# Reshaping a nanobody against a CENP-V/GFA domain protein

The starting design is a nanobody modelled against a CENP-V/GFA domain-containing protein from Gammaproteobacteria.

Starting nanobody: QVQLVESGGGLVQPGGSLRLSCAASGFTIKNSAMTWVRQAPGKGPEWIAVIWDDGNTYRTDSTKGRFTISRDNAKNTLYLQMTSLKPEDTALYYCAKLREHDGDYAYRGPGTQVTVSS

Target: MIEVSCHCGNIKITVPATTETVTSCNCSACSKYASLWAYFSPTEVTINAAKDAISSYCWGYKTLEFHHCNNCGCLTHYTPTKIGNQNRMAVNFRLVNPNIIRSLRTRCVDGAADTWVEIKP

Modelled complex:
Amino acid sequence: MIEVSCHCGNIKITVPATTETVTSCNCSACSKYASLWAYFSPTEVTINAAKDAISSYCWGYKTLEFHHCNNCGCLTHYTPTKIGNQNRMAVNFRLVNPNIIRSLRTRCVDGAADTWVEIKP
Amino acid sequence: QVQLVESGGGLVQPGGSLRLSCAASGFTIKNSAMTWVRQAPGKGPEWIAVIWDDGNTYRTDSTKGRFTISRDNAKNTLYLQMTSLKPEDTALYYCAKLREHDGDYAYRGPGTQVTVSS
């Protein structure tokens, strides 16, 4: 299991140690967040936070909610809305121990063009 | 160039069925999140169904399971099977390619009109 936490520790997320690749997307939201996404089924993710610790942002088609710590501002994860893909969420591995990130392959994808083709960084 | 072209709409009596088609070119439909949206006169757009790149689907509760999204990857075509049609289903139906992360849709078609009237 890997633990992902925001800087202040108010949000702690536990995921299976199954991730081999993290995704860097260049779309407008992901580029501004500087996020690195690892994808999971919502059933394999444990989120330990007080209910008031998380703030959310939803835009456009409203298929996703982006979640961040309302104290330190770290973007921790996103989850599907009702119309989103219920079998998929993402955890921001930018927050994972850098030694772990160094062992993972970063897949840079063209989400802005919506091709999802891997591009050079 | 990415293009989405809908067809299969028309006038149908209540209780009837239609299959809408969305022919896609310029990208591979099986690697995409695709959706059907309808817009009735004087109303905002309504999400009907989504098929995600992994094959999972969503259908809005408002159609009571009467509409099914599917795709034919060999023909690069998205479908909406509509059954037990009602007058309230009258709308312009269009398909769109979703861009998941920033909430914009990348492309949409011009739509096909479905009119349910006796």
């Amino acid at each position: 299991m890997i633990e992902v936490s925001c800087h202040c520790g108010n949000i702690k997320i536990t995921v299976p140690a199954t991730t081999e690749t993290v995704t860097s997307c260049n779309c407008s939201a992901c580029s501004k967040y500087a996020s690195l996404w690892a994808y999971f089924s919502p059933t394999e993710v444990t989120i330990n936070a007080a209910k008031d610790a998380i703030s959310s942002y939803c835009w456009g088609y409203k298929t996703l909610e982006f979640h961040h710590c309302n104290n330190c501002g770290c973007l921790t994860h996103y989850t599907p809305t009702k119309i989103g893909n219920q079998n998929r969420m993402a955890v921001n591995f930018r927050l994972v121990n850098p030694n772990i990130i160094r062992s993972l392959r970063t897949r840079c994808v063209d989400g802005a063009a919506d091709t999802w083709v891997e591009i050079k960084p | 160039q990415v293009q989405l072209v809908e067809s299969g709409g028309g006038l149908v009596q209540p209780g009837g069925s239609l299959r809408l088609s969305c022919a896609a070119s310029g990208f591979t439909i099986k690697n995409s999140a695709m959706t059907w949206v309808r817009q009735a006169p004087g109303k905002g757009p309504e999400w009907i169904a989504v098929i995600w790149d992994d094959g999972n689907t969503y259908r809005t509760d408002s159609t009571k399971g009467r509409f099914t999204i599917s795709r034919d990857n060999a023909k690069n075509t998205l479908y909406l099977q509509m059954t037990s049609l009602k007058p309230e289903d009258t709308a312009l139906y269009y398909c769109a390619k979703l861009r998941e992360h920033d909430g914009d849709y990348a492309y949409r078609g011009p739509g096909t009109q479905v009119t349910v009237s006796s």

The nanobody's CDR3 loop sets H101 among target cysteines and aromatic rings, while K97 and E100 pair with target D114 and R88. CDR2 lies along the target's K82–R88 loop, and framework W47 rests on target Y61 and I83.

Every structure and binding effect here is inferred by computation, not observed in an experiment. Numbering is sequential along each chain, with no antibody scheme, and residues belong to the nanobody unless marked as the target's. Each round modifies the parent, the best design so far.

## 1. K97Y+D104I

K97 makes a salt bridge with target D114 and hydrogen-bonds to its backbone. D104 only grazes target W59 and Y61.

What this pair produces is weaker predicted binding. No reliable pose emerges, so new contacts are unknown. Losing the charge pair is a plausible cause, though D104I may contribute.

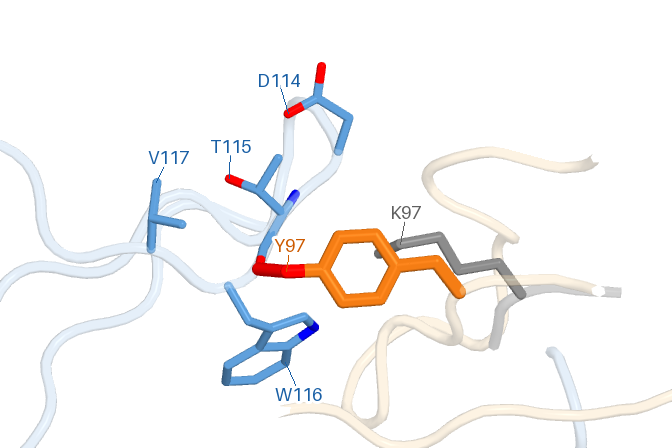
K97Y near target D114 and W116, with the old side chain gray, the new one orange and target residues blue. The close-ups each come from a single predicted structure, whose polar contacts are dashed; some don't hold up in repeat predictions, and the text doesn't count them.

## 2. W52L+Y58F+D102E

W52 lies against target T63, G84 and N85, and Y58 against target K82 and I83. D102 touches target C27 and hydrogen-bonds to target S28.

The computed verdict is a loss. The model cannot place this variant with confidence. Leucine may cover too little of the loop beneath the broad tryptophan ring, but no replacement is isolated.

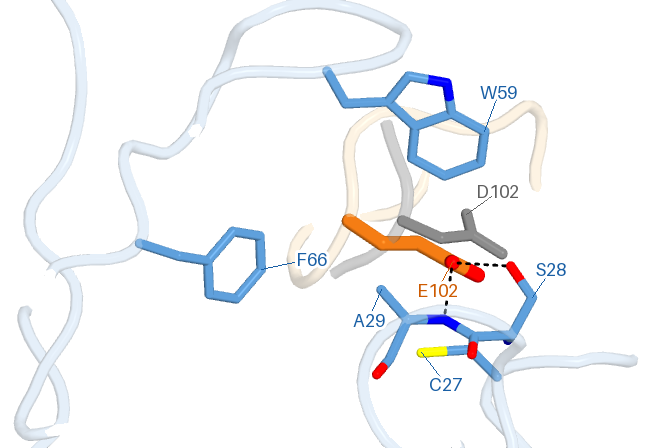
D102E near target C27, S28 and A29.

## 3. G103N+D104G

G103 shares a backbone-to-backbone hydrogen bond with target Y61, while D104 brushes target W59 and Y61.

This is probably a neutral change, by the prediction, and the parent stays. N103 trades the backbone bond for packing on target W59, G104 remains peripheral, and the A106 backbone gains a bond to target Y61. These shifts may cancel.

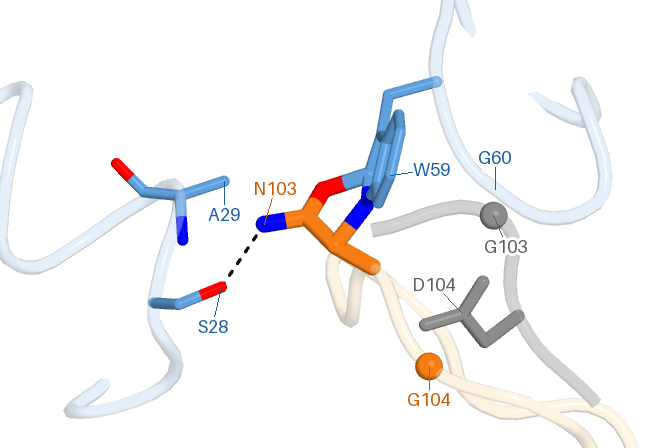
G103N+D104G near target W59 and G60, with the parent laid onto the new pose.

## 4. W52H+G103F

W52 covers target T63, G84 and N85, and G103 bonds to the backbone of target Y61.

The replacements yield weaker modelled binding, with no dependable pose. Histidine offers less packing surface, and phenylalanine may crowd a spot where two backbones meet.

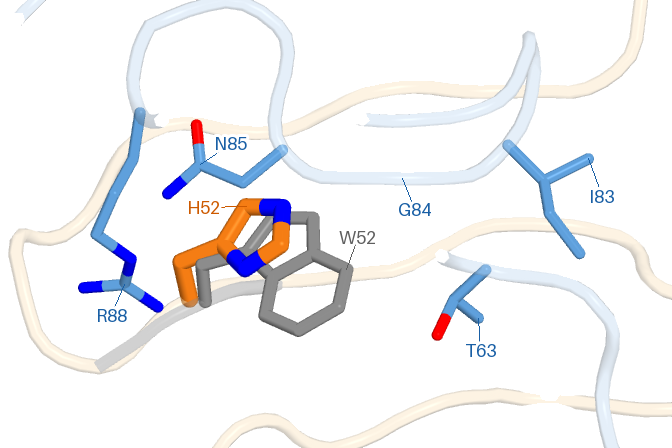
W52H near target T63, G84 and N85, with the variant laid onto the parent's pose.

## 5. W52Q+D104F

Glutamine replaces the ring resting on target T63, G84 and N85. Phenylalanine replaces the aspartate skimming target W59 and Y61.

Verdict: a predicted loss. The placement is uncertain, but a flexible polar chain is plausibly a poor substitute for tryptophan's flat face.

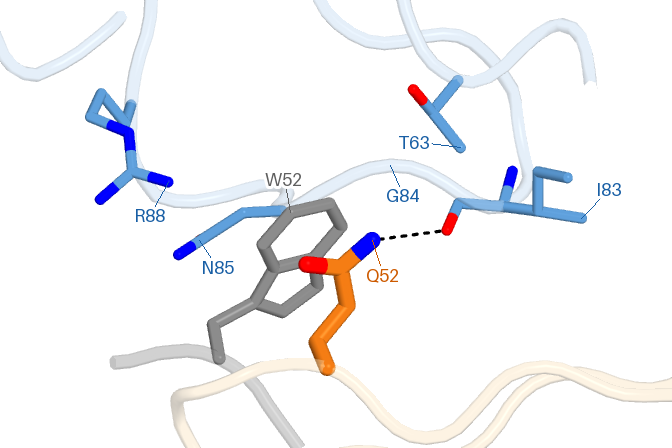
W52Q near target T63, I83, G84 and N85.

## 6. W52D+H101D

W52 sits on target T63, G84 and N85. H101 nestles among target C25, C27, C30, Y78 and W116, hydrogen-bonding to target Y39 and Y78.

The model suggests a worse binder and settles on no trustworthy pose. Both replacements swap a packed ring for a short acid, and burying an unpaired charge is usually costly, so either could be responsible.

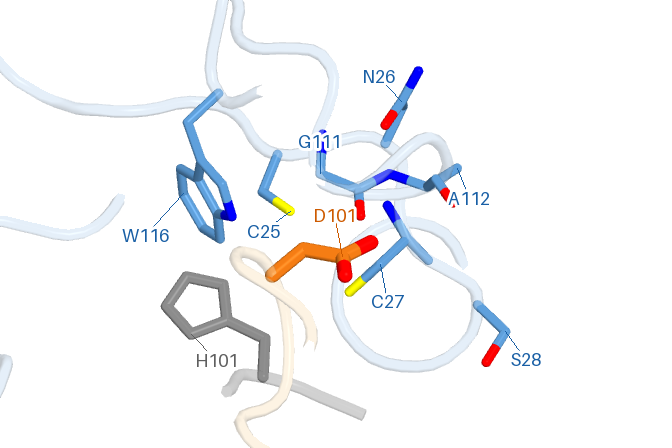
H101D near target C25, C27 and W116, with the variant laid onto the parent's pose.

## 7. Y58E+D102H

Y58 leans on target K82 and I83, while D102 meets target C27 and S28.

What comes of the pair is weaker predicted binding, without a clear pose. Glutamate may sacrifice useful ring packing, or histidine may fit poorly where the acid bonded to the target's serine.

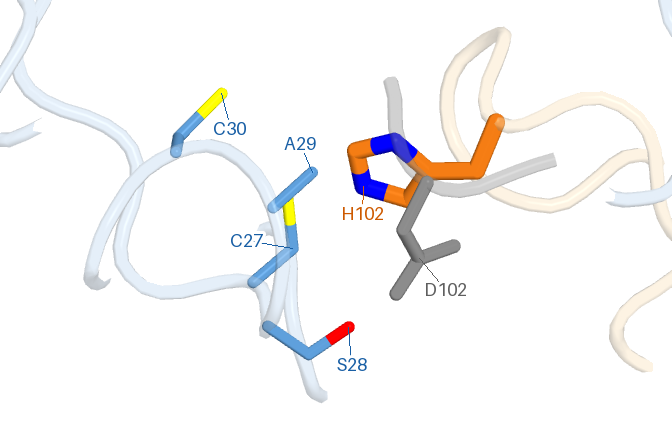
D102H near target C27 and S28, with the variant laid onto the parent's pose.

## 8. D53N+D102N

D53 forms a salt bridge with target R88, and D102 hydrogen-bonds to target S28.

The modelled verdict is a loss, and the geometry is unresolved. Asparagine keeps roughly the shape of aspartate without its charge, which suggests that at least one of these charges matters.

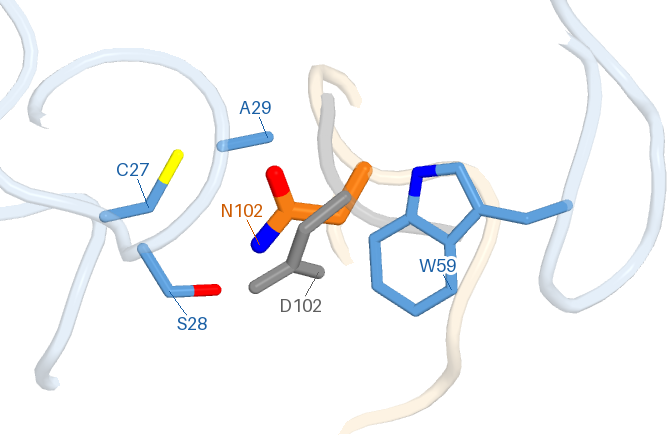
D102N near target C27, S28 and A29.

## 9. N56S+A106S

N56 in CDR2 scarcely reaches target N85 and N87. A106 in CDR3 rests against target D114.

The prediction is a better binder, and it becomes the parent. S56 remains marginal, while S106 keeps the packing and adds a hydrogen bond to target D114. Y58 also shifts from target K82 toward target G84, N85 and Q86. A small hydroxyl donating to a carboxylate is a likely benefit, though neither replacement is tested alone.

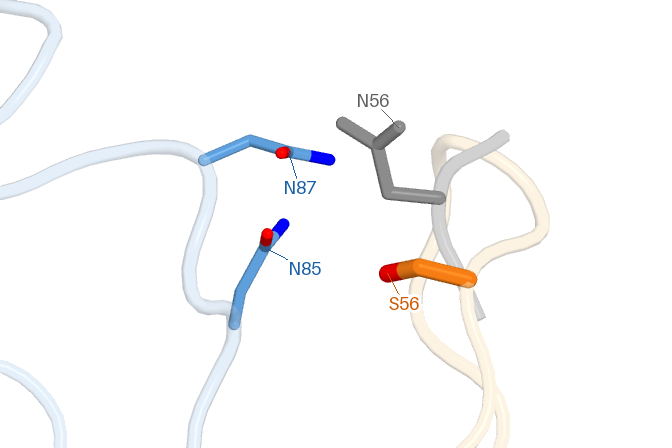
N56S near target N85 and N87.

## 10. A33G+D102E+Y105L

A33 in CDR1 has no lasting target contact. D102 touches target C27 and bonds to target S28, and Y105 lies against target Y61.

What these three produce is much tighter predicted binding, and all are carried forward. E102 keeps the old contacts and adds a bond to the backbone of target S28, perhaps through its longer reach. L105 still meets target Y61, and G33 makes no steady contact.

Elsewhere, S56 bonds to target N85, R99 bonds to the backbone of target G111, and Y58 returns to target K82. The credit cannot be divided. D102E also appears in round 2, a reminder that a losing combination does not condemn each member.

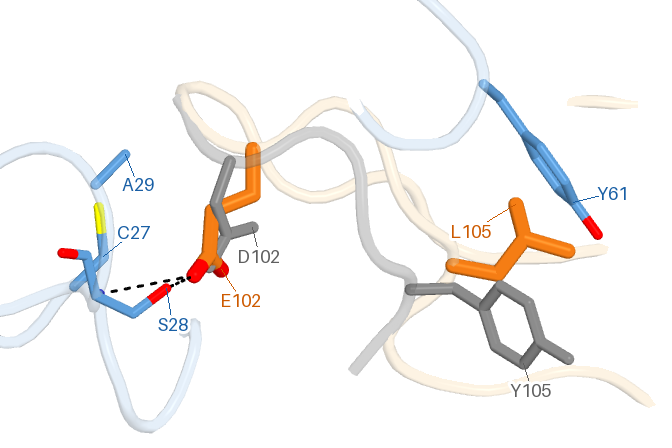
D102E+Y105L near target C27, S28, A29 and Y61.

## 11. D54N+Y58K

D54 hydrogen-bonds to target N85 and N87, and Y58 covers target K82 and I83.

Verdict: a large predicted loss. N54 only brushes its former partners, and K58 retains just target I83. The S56 bond to target N85 and the framework D61 salt bridge to target K82 vanish, although new hydrogen bonds form elsewhere. Asparagine is probably the weaker acceptor here, and lysine may repel target K82.

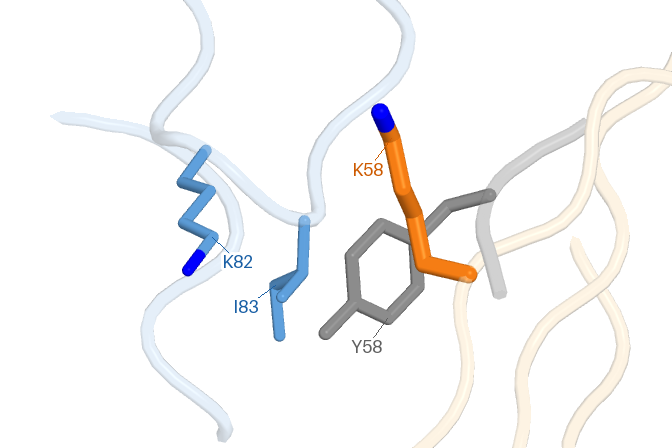
Y58K near target K82 and I83.

## 12. D53S+S56F+D104I

D53 pairs with target R88, S56 bonds to target N85, and D104 grazes target G60 and Y61.

The variant is expected to be a worse binder. S53 loses steady contact, F56 spreads over target N85, Q86 and N87, and I104 stays peripheral. Extra packing, here and in CDR3, apparently fails to repay the lost salt bridge and hydrogen bond.

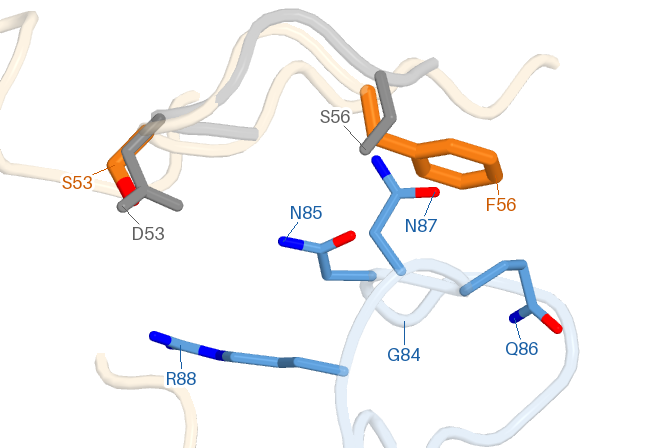
D53S+S56F near target N85, Q86, N87 and R88.

## 13. D54H+G103I+D104K

D54 bonds to target N85 and N87, and G103 to the backbone of target Y61. D104 lightly touches target G60 and Y61.

The trio produces far weaker predicted binding, with no credible pose. Disrupted CDR2 hydrogen bonds, a branched side chain crowding position 103 and the charge reversal at 104 are all possible causes.

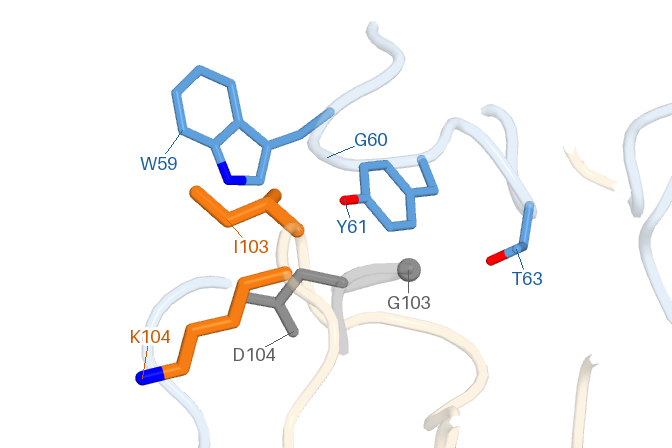
G103I+D104K near target W59, G60 and Y61, with the variant laid onto the parent's pose.

## 14. V50F+E100I

V50 in CDR2 just reaches target I83, while E100 forms a salt bridge with target R88.

The computed verdict is a heavy loss. F50 presses on target Y61 and I83, and I100 on target W116. However, position 100 loses its salt bridge, D61 parts from target K82, and R99 loses its bond to target G111. Hydrophobic contact again seems a poor trade for paired charges.

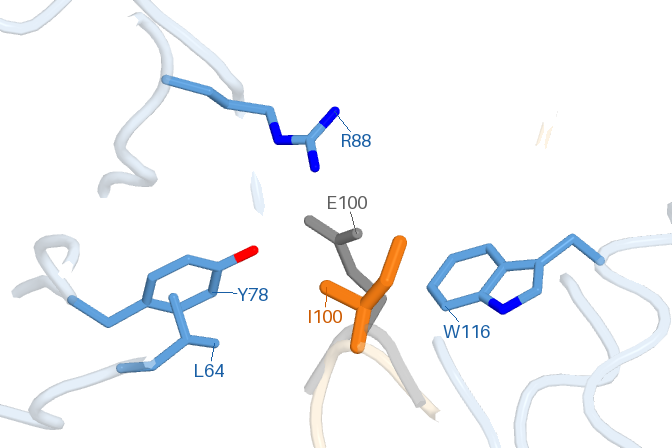
E100I near target L64, R88 and W116.

## 15. K30S+L98I

K30 in CDR1 has no persistent target contact, and L98 in CDR3 only skims target T63 and D114.

The prediction is a far better binder, which becomes the parent. Neither new residue gains a contact. Elsewhere, W52 shifts its packing from target T63 to target I83, E100 settles against target L64, and E102 exchanges a hydrogen bond to target S28 for packing. R99 loses its bond to target G111. These contacts do not explain so large a gain, though altered loop shape might.

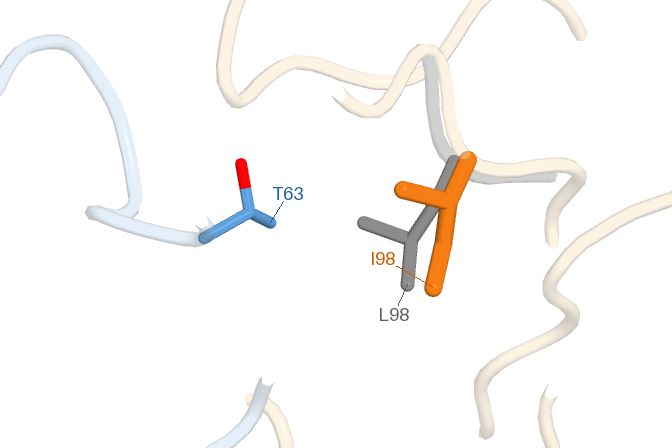
L98I near target T63.

## 16. W52Y+Y58W+H101F

W52 covers target I83, G84 and N85 and bonds to the backbone of target I83. Y58 rests on target K82 and I83. H101 fills its pocket and bonds to target Y78.

What these ring swaps produce is weaker modelled binding. Y52 and W58 preserve the old contacts. F101 gains target L64 and F66 but loses target C25 and the bond to target Y78, and neighbouring CDR3 hydrogen bonds rearrange. The pocket may prefer a ring with a polar atom, although the other swaps could share the blame.

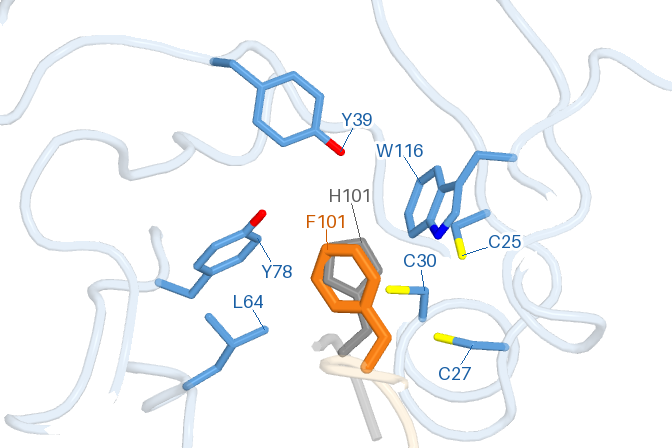
H101F among target C25, C27, C30, Y78 and W116.

## 17. D54N+Y107F

D54 bonds to target N85 and N87, while Y107 in CDR3 grazes target A113.

By the model's estimate, this is a worse binder. N54 keeps only the bond to target N85, S56 loses its own bond there, and F107 makes no steady contact. As in round 11, removing the charge seems to loosen this polar network, though D54N again has a companion.

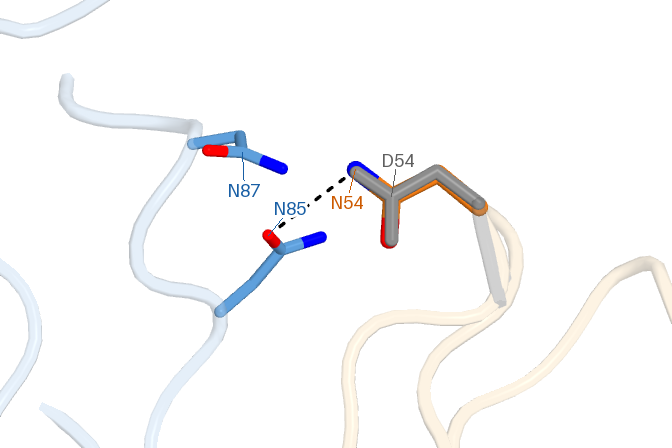
D54N near target N85 and N87.

## The resulting design

The best design comes from round 15 and carries K30S+A33G+N56S+L98I+D102E+Y105L+A106S. It is predicted to bind far better than the start, and its interface is modelled with confidence.

Final nanobody: QVQLVESGGGLVQPGGSLRLSCAASGFTISNSGMTWVRQAPGKGPEWIAVIWDDGSTYRTDSTKGRFTISRDNAKNTLYLQMTSLKPEDTALYYCAKIREHEGDLSYRGPGTQVTVSS

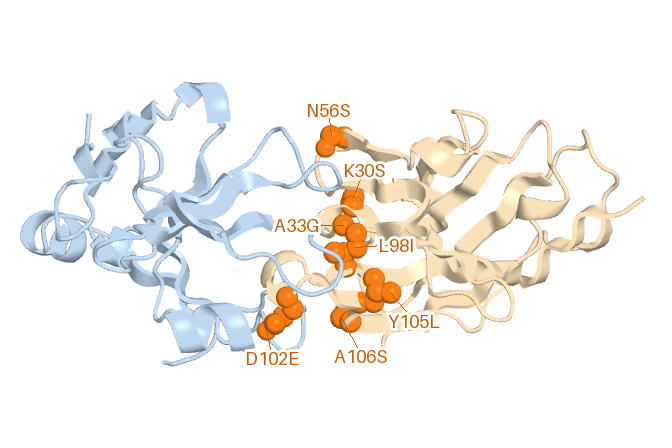
The whole final complex, with the target pale blue, the nanobody pale orange and side chains that differ from the start as orange spheres.

## What this target wants

Because replacements always come in groups, preferences at single positions are inferences. In CDR3, the predictions favor histidine at 101, where it both fills the pocket and bonds to target Y78. They favor glutamate at 102 to reach the backbone of target S28 and A29, and lysine at 97 with a small hydroxyl at 106 to hold target D114. Glycine at 103 suits the close approach to target Y61, although asparagine is tolerated alongside G104.

Along the target's K82–R88 loop, the predictions favor broad rings, with W52 and Y58 joining framework W47 around target I83. Acids at 53 and 100 pair with target R88, while aspartate at 54 and serine at 56 engage the target's asparagines.

The changes to avoid are neutralizing those acids, replacing K97, shrinking W52, putting a charge at 58 or placing hydrophobic bulk at 103, all of which accompany predicted losses. The predicted gains come from modest replacements that keep these anchors, including some at positions that hardly touch the target.